Researcher: What is the target, and where does the binder sit?

Modeller: It is Gp157, possibly one domain of it. An 86-residue minibinder pairs with one of its strands and reaches nearby helical and loop residues. All structures and outcomes here are computed, so experiments might show something different.

Researcher: The target sequence is: MNVKCIRFLSAENIVADLVEETDDYITIRDAIVAMPIEDGSKVGFAPFAPLQDPNESELTIPKSMVMYITKVAPNLEEQYNSMFQRIVAPNKKIIV

The starting binder is: MREEVARVLARTPSSPDPAVTASRILRAVEEVLEMRGLSEEVDFILADPQTSRYYLILTVNKGEKYRFVIKERGGRLELLELERLN

The predicted pose of the binder on its target:
Amino acid sequence: MNVKCIRFLSAENIVADLVEETDDYITIRDAIVAMPIEDGSKVGFAPFAPLQDPNESELTIPKSMVMYITKVAPNLEEQYNSMFQRIVAPNKKIIV
Amino acid sequence: MREEVARVLARTPSSPDPAVTASRILRAVEEVLEMRGLSEEVDFILADPQTSRYYLILTVNKGEKYRFVIKERGGRLELLELERLN
Repeated sequence: MNVKCIRFLSAENIVADLVEETDDYITIRDAIVAMPIEDGSKVGFAPFAPLQDPNESELTIPKSMVMYITKVAPNLEEQYNSMFQRIVAPNKKIIV
Repeated sequence: MREEVARVLARTPSSPDPAVTASRILRAVEEVLEMRGLSEEVDFILADPQTSRYYLILTVNKGEKYRFVIKERGGRLELLELERLN
């Protein structure tokens, strides 16, 4: 997994697995966006694309919409990985 | 701790607003921990409407990490999983 913090020109800050990057677009997976809780005193997360088909996890974004891509804080990366770790089928193999 | 958290969550109403439900989950878990004399810090919370699940990671007593998985159904909250991570 290649977990990044991504800011879009539309002002969203997201955390996602950066699956692919070309000259023209990025492909991200399991994108989450910050959600203020407790009247803004704490930060939780929600899916960036909550209406996406549940059998799809990827989004393709034009690079022209991307302001920056940067490292995510190590604690957040660890927690993201524990939430979105890919485990395949009945033997619970971990596929990295 | 599991049974206590499950009981408090079972009497905690959810909300159509996932931010409100997340706040209520956090307060319910904090209530149990504080009644047991434990300190807590929130590390991570995720509301996932596709699966009606909330994921909460806390650090207890400045060292013990726990993951809670809570399902929302019919205005009710159910503790599905509680796992120590370290």

What effect does D43F have on binding?

Modeller: It is predicted to be unfavourable. Binder Asp43, in the first strand, only grazes target Gln79, and the phenylalanine variant has no reliable pose. That faint contact does not explain the loss.

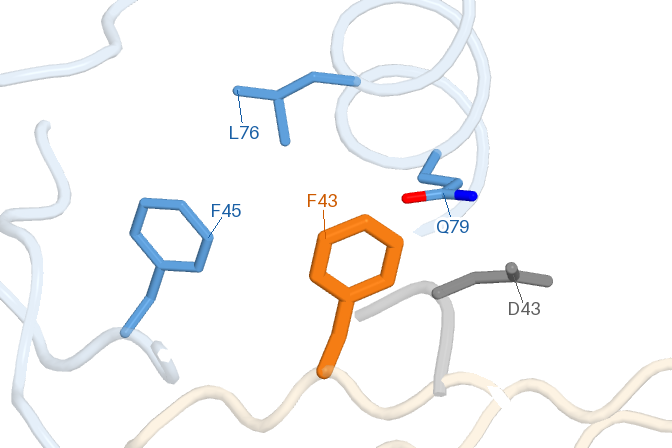
D43F overlaid on the earlier pose near target Phe45, Leu76 and Gln79, with the old side chain gray, the new one orange and target residues blue. The close-ups each come from a single predicted structure, whose polar contacts are dashed; the text follows the consensus of the predictions, so the two can differ.

Researcher: Is L46F, in the same strand, likely to gain or lose affinity?

Modeller: It is predicted to gain, and becomes the parent sequence. Binder Leu46 rests against target Ile32, Phe45, Ala46 and Phe84. Phenylalanine keeps these and adds Pro47 and Met83, probably filling this hydrophobic patch more completely.

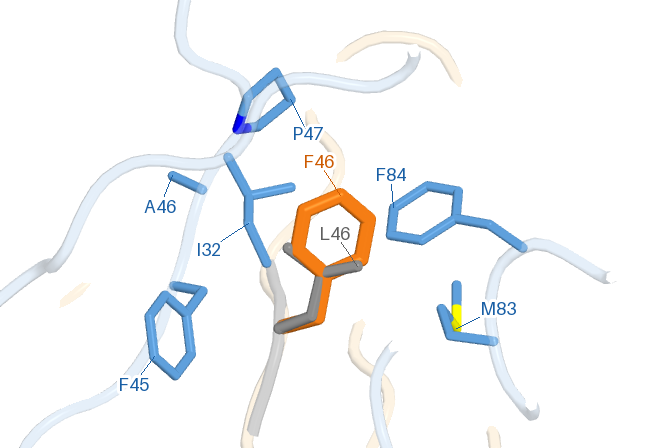
L46F among target Ile32, Phe45, Ala46, Pro47, Met83 and Phe84.

Researcher: Would switching to S23G/P49L improve our binder?

Modeller: No, it is a lateral move in the predictions, so the parent stays. Binder position 23, in the second helix, brushes target Glu38 as either serine or glycine. In the binder's loop, Pro49 lies against target Pro47, which leucine scarcely reaches.

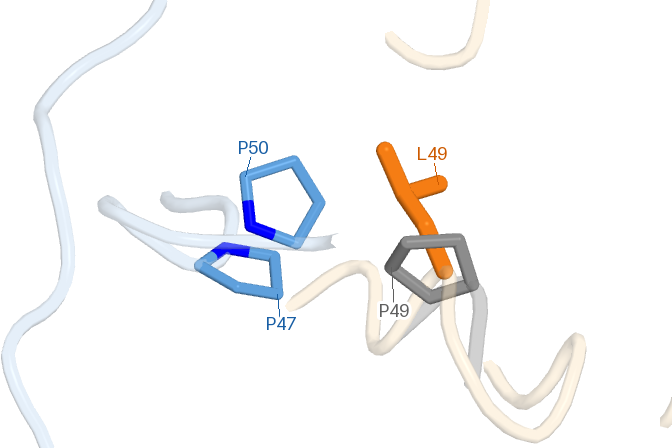
P49L beside target Pro47 and Pro50.

Researcher: Is D43H predicted to bind more strongly?

Modeller: No, it appears comparable and is not kept. Histidine leans on target Gln79, as aspartate does in the current parent. Binder Lys65 gains a salt bridge to target Glu78 and a hydrogen bond to Gln79, with no evident net benefit.

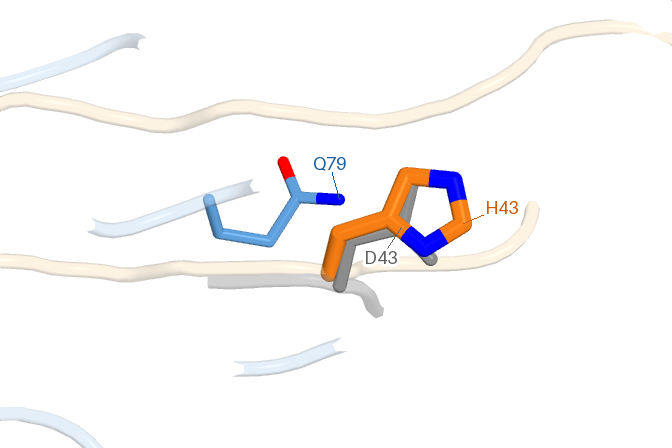
D43H beside target Gln79.

Researcher: Which binds more tightly, A47G or the parent sequence?

Modeller: The parent is predicted to. Binder Ala47 makes a backbone hydrogen bond with target Phe45 and touches Met35. Glycine keeps the bond, but both it and binder Ala19 lose Met35. Its flexibility may also loosen the paired strand.

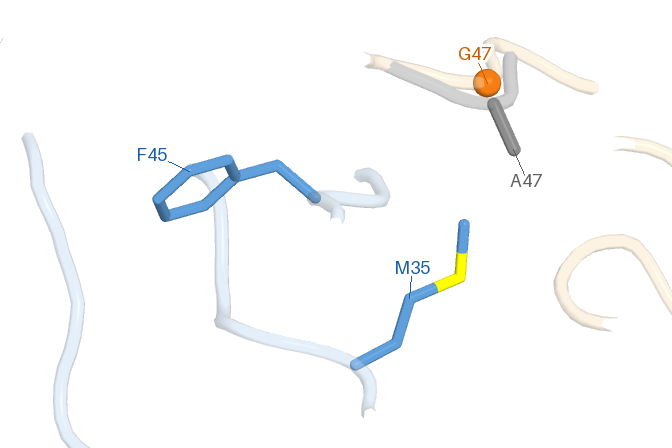
A47G near target Met35 and Phe45.

Researcher: How does A22F affect binding?

Modeller: Binding is predicted to suffer. Binder Ala22, in the second helix, skims target Met35 and Ile37, and phenylalanine presses against both. Binder Ile45 gains target Gly44, but binder Ala19 loses Met35. The ring may crowd the helix out of its fit.

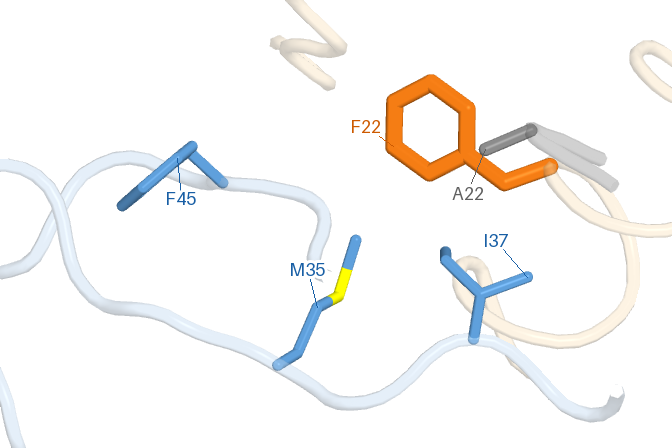
A22F near target Met35, Ile37 and Phe45.

Researcher: Should A47F gain or lose affinity?

Modeller: Probably neither, by the predictions, so the parent stays. Phenylalanine keeps the backbone bond to target Phe45 but loses Met35. Binder Ser23 and Asp43 gain contact with target Glu38 and a backbone hydrogen bond to Gln79, respectively, while binder Leu26 and Phe44 leave target Lys42 and Leu76. Losing Met35 here is apparently not enough to explain glycine's result.

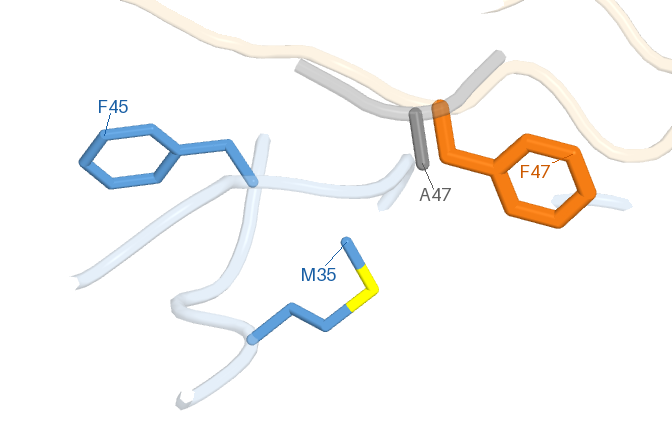
A47F near target Met35 and Phe45.

Researcher: Would adopting E30K/A47Q be an improvement?

Modeller: No, it is a large predicted setback, with no dependable pose. Lysine removes a like-charge pairing between Glu30, in the binder's second helix, and target Glu38. Glutamine puts a polar group where Ala47 meets target Met35. That may be costly, but the substitutions cannot be judged separately.

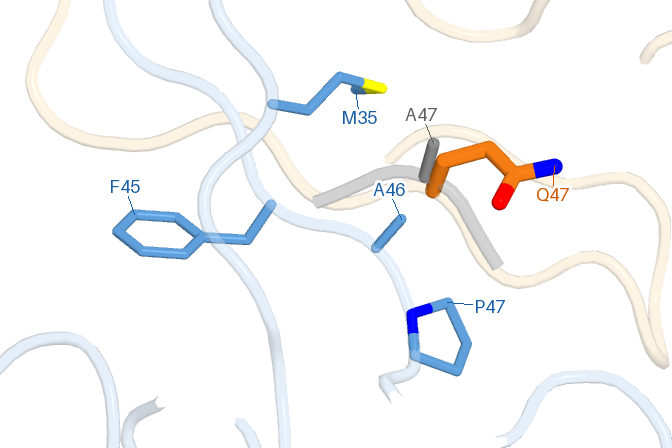
A47Q near target Met35, Phe45, Ala46 and Pro47.

Researcher: Does F44W/F46V appear to bind more strongly?

Modeller: No, it is predicted to bind far more weakly, and its pose is uncertain. In the parent, Phe44 fits against target Ile32, Phe45, Leu76, Gln79 and Met83, with binder Phe46 filling the adjoining patch. Tryptophan may be too bulky, valine too small, or both.

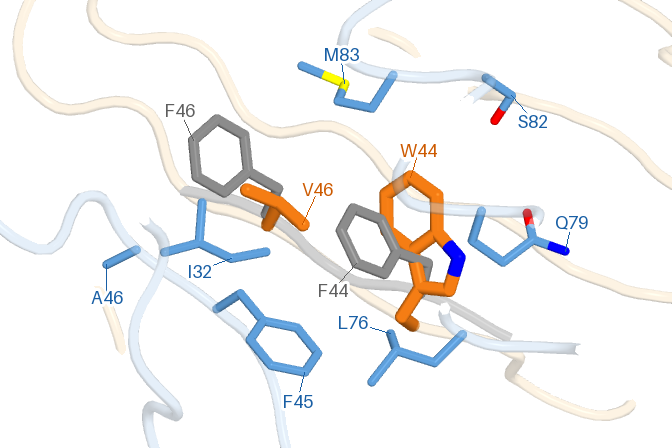
F44W/F46V overlaid on the earlier pose among target Ile32, Phe45, Ala46, Leu76, Gln79, Ser82 and Met83.

Researcher: Between V42D/Y55W and the parent, which binds more tightly?

Modeller: The parent, by a wide predicted margin, and the variant has no trustworthy pose. Binder Val42, in the first strand, just reaches target Lys42, while Tyr55, in the second, rests on target Met83. Aspartate generally suits strands poorly and tryptophan needs more room, so either could be responsible.

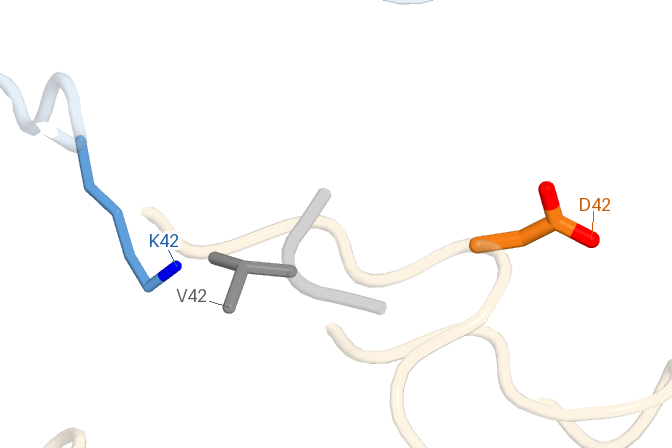
V42D overlaid on the earlier pose beside target Lys42.

Researcher: What does E30R/D43F do to binding?

Modeller: It is predicted to improve greatly, and this becomes the parent sequence. Arg30 replaces the repulsion from target Glu38 with a salt bridge, though it sits near the positive Lys42. Binder position 43 trades packing on target Gln79 for a backbone hydrogen bond to it, and its ring lies against Ile37 and Lys42.

Binder Ser23 now nestles against target Glu38 and bonds to its backbone, binder Ile57 reaches target Ser82, and binder Leu26 leaves Lys42. D43F alone fared worse on the starting sequence, so its value may depend on Arg30, Phe46 or both. This round cannot divide the credit.

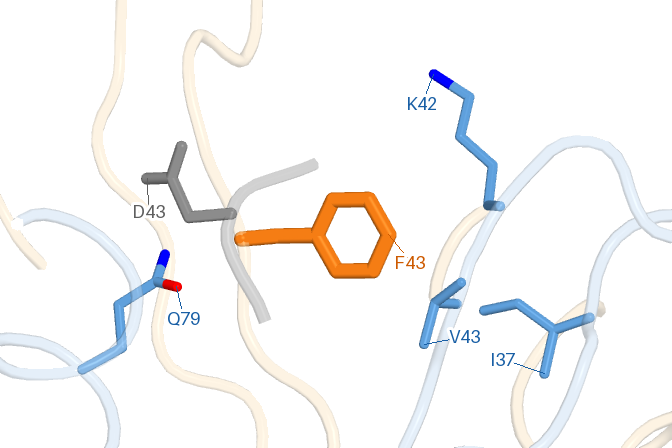
D43F near target Ile37, Lys42, Val43 and Gln79.

Researcher: Is R30Y likely to raise or lower affinity?

Modeller: Predicted affinity holds, and Arg30 stays. Tyrosine gives up the salt bridge to target Glu38 and only brushes Lys42, while binder Phe43 loses its bond to target Gln79. Binder Arg27 forms a salt bridge with Glu38 and Ser23 gains a hydrogen bond to it, which may compensate.

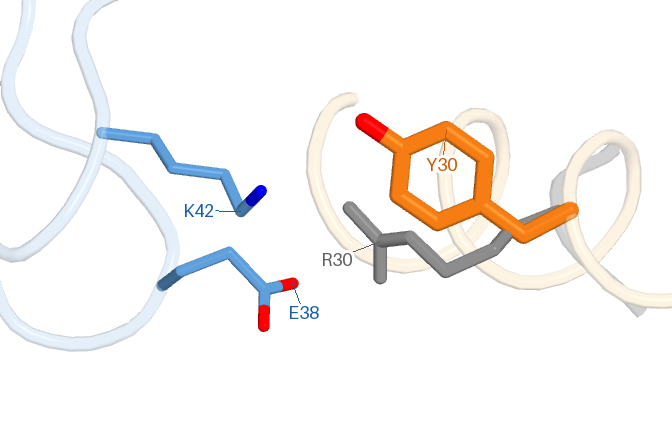
R30Y near target Glu38 and Lys42.

Researcher: Would moving to F46E improve the binder?

Modeller: No, the predicted setback is large, with no reliable pose. Binder Phe46 sits among target Ile32, Phe45, Ala46, Pro47 and Met83. Glutamate would remove that ring and bury a charge among nonpolar groups, a likely reason for the loss.

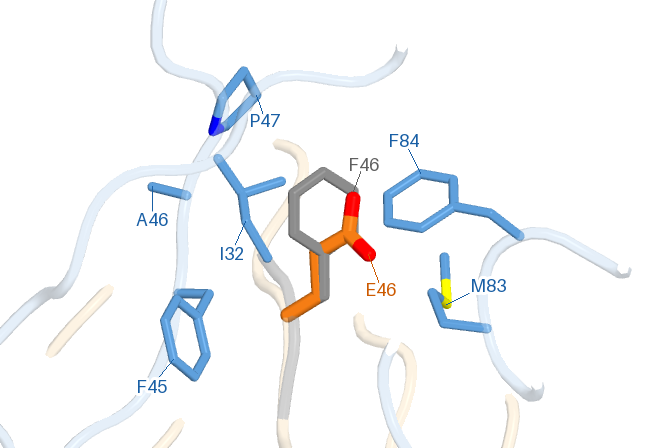
F46E overlaid on the earlier pose among target Ile32, Phe45, Ala46, Pro47, Met83 and Phe84.

Researcher: Is S23N/Q50V predicted to bind more strongly?

Modeller: No, it appears far weaker and cannot be placed with confidence. Binder Ser23 bonds to the backbone of target Glu38, where asparagine may fit poorly. Gln50, in the binder's loop, bonds to the backbones of target Pro50 and Gln52 and touches Pro54. Valine's side chain cannot make such bonds, but either substitution could be at fault.

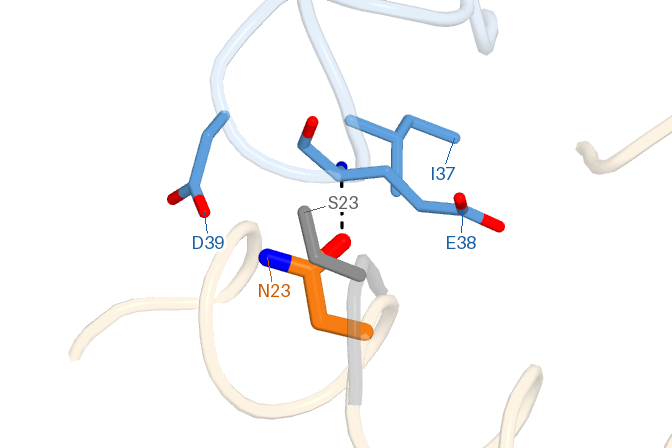
S23N near target Ile37, Glu38 and Asp39.

Researcher: Which binds more tightly, Q50R or the parent?

Modeller: Q50R is predicted to, and becomes the parent sequence. Arginine gives up glutamine's hydrogen bonds but lies along target Pro47, Pro50 and Pro54. Its long, flexible chain probably suits these rings while leaving the charged tip in water.

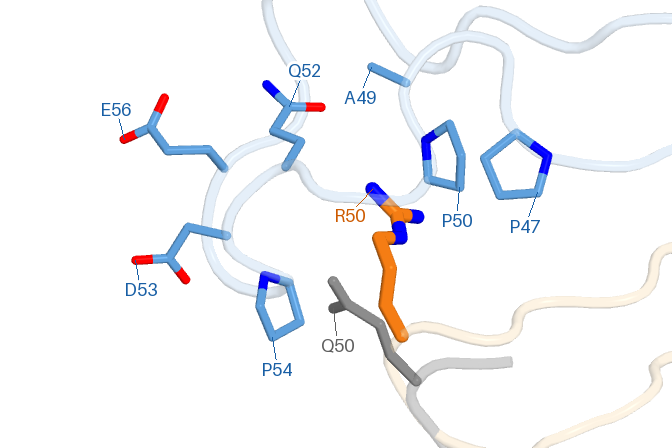
Q50R near target Pro47, Ala49, Pro50, Gln52, Asp53, Pro54 and Glu56.

Researcher: What is the effect of R50I?

Modeller: It is strongly unfavourable in the predictions. Of those target prolines, isoleucine retains only Pro50, and the pose shifts. Binder Pro18 and Ala19 leave target Met35, binder Phe43 leaves Ile37, and binder Arg30 nears the like-charged Lys42. Binder Leu26 and Leu56 pick up target Glu38 and Met83, without making up the loss. A short, branched chain seems unable to span this loop.

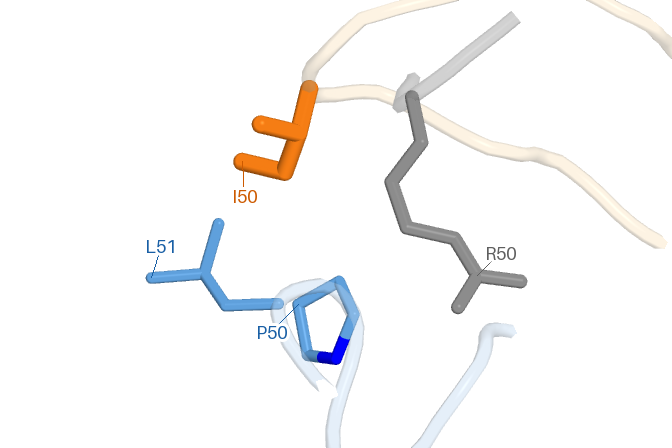
R50I near target Pro50 and Leu51, with the old binder overlaid on the new pose.

Researcher: Should R30L gain or lose affinity?

Modeller: Neither is expected, so Arg30 stays. Leucine loses the salt bridge to target Glu38 and makes no lasting contact. Since tyrosine is also tolerated, that bridge seems dispensable, and removing the original glutamate may matter more.

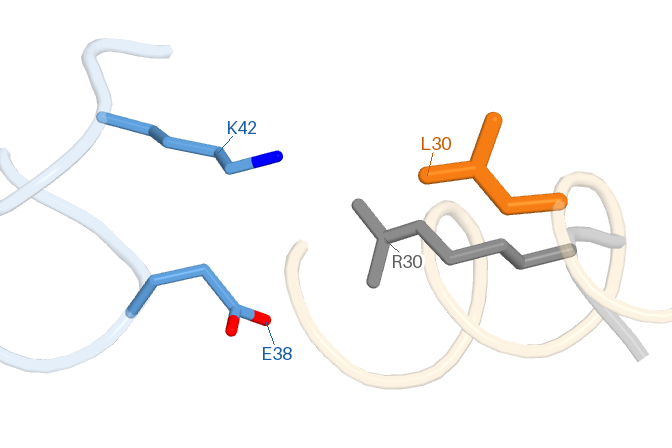
R30L near target Glu38 and Lys42.

Researcher: Which design is best overall?

Modeller: The one carrying E30R/D43F/L46F/Q50R, which has a confident modelled interface and is predicted to bind far better than the start. Its sequence is: MREEVARVLARTPSSPDPAVTASRILRAVREVLEMRGLSEEVFFIFADPRTSRYYLILTVNKGEKYRFVIKERGGRLELLELERLN

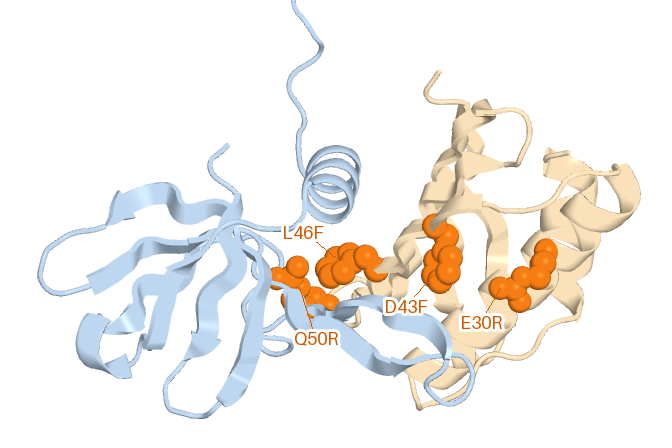
The final complex, with the target pale blue, the binder pale orange and side chains that differ from the start as orange spheres.

Researcher: What does this target want from a binder?

Modeller: The predictions favour a strand whose Ile45 and Ala47 pair with the backbone of target Phe45, with phenylalanines at binder positions 44 and 46 covering the hydrophobic patch around target Ile32, Phe45 and Met83. Binder Pro18 and Ala19 cover target Met35, while Tyr55 and Ile57 meet Met83.

At the edges, they favour a long side chain at binder position 50 across the target's prolines, and Phe43 against target Ile37 and Lys42, though only alongside the other substitutions. Binder position 30 accepts arginine, tyrosine or leucine, and is probably best kept free of negative charge near target Glu38.

They disfavour glutamate at binder position 46, glycine at 47, a bulky ring at 22 and isoleucine at 50. The paired substitutions also suggest caution in resizing the central phenylalanines together.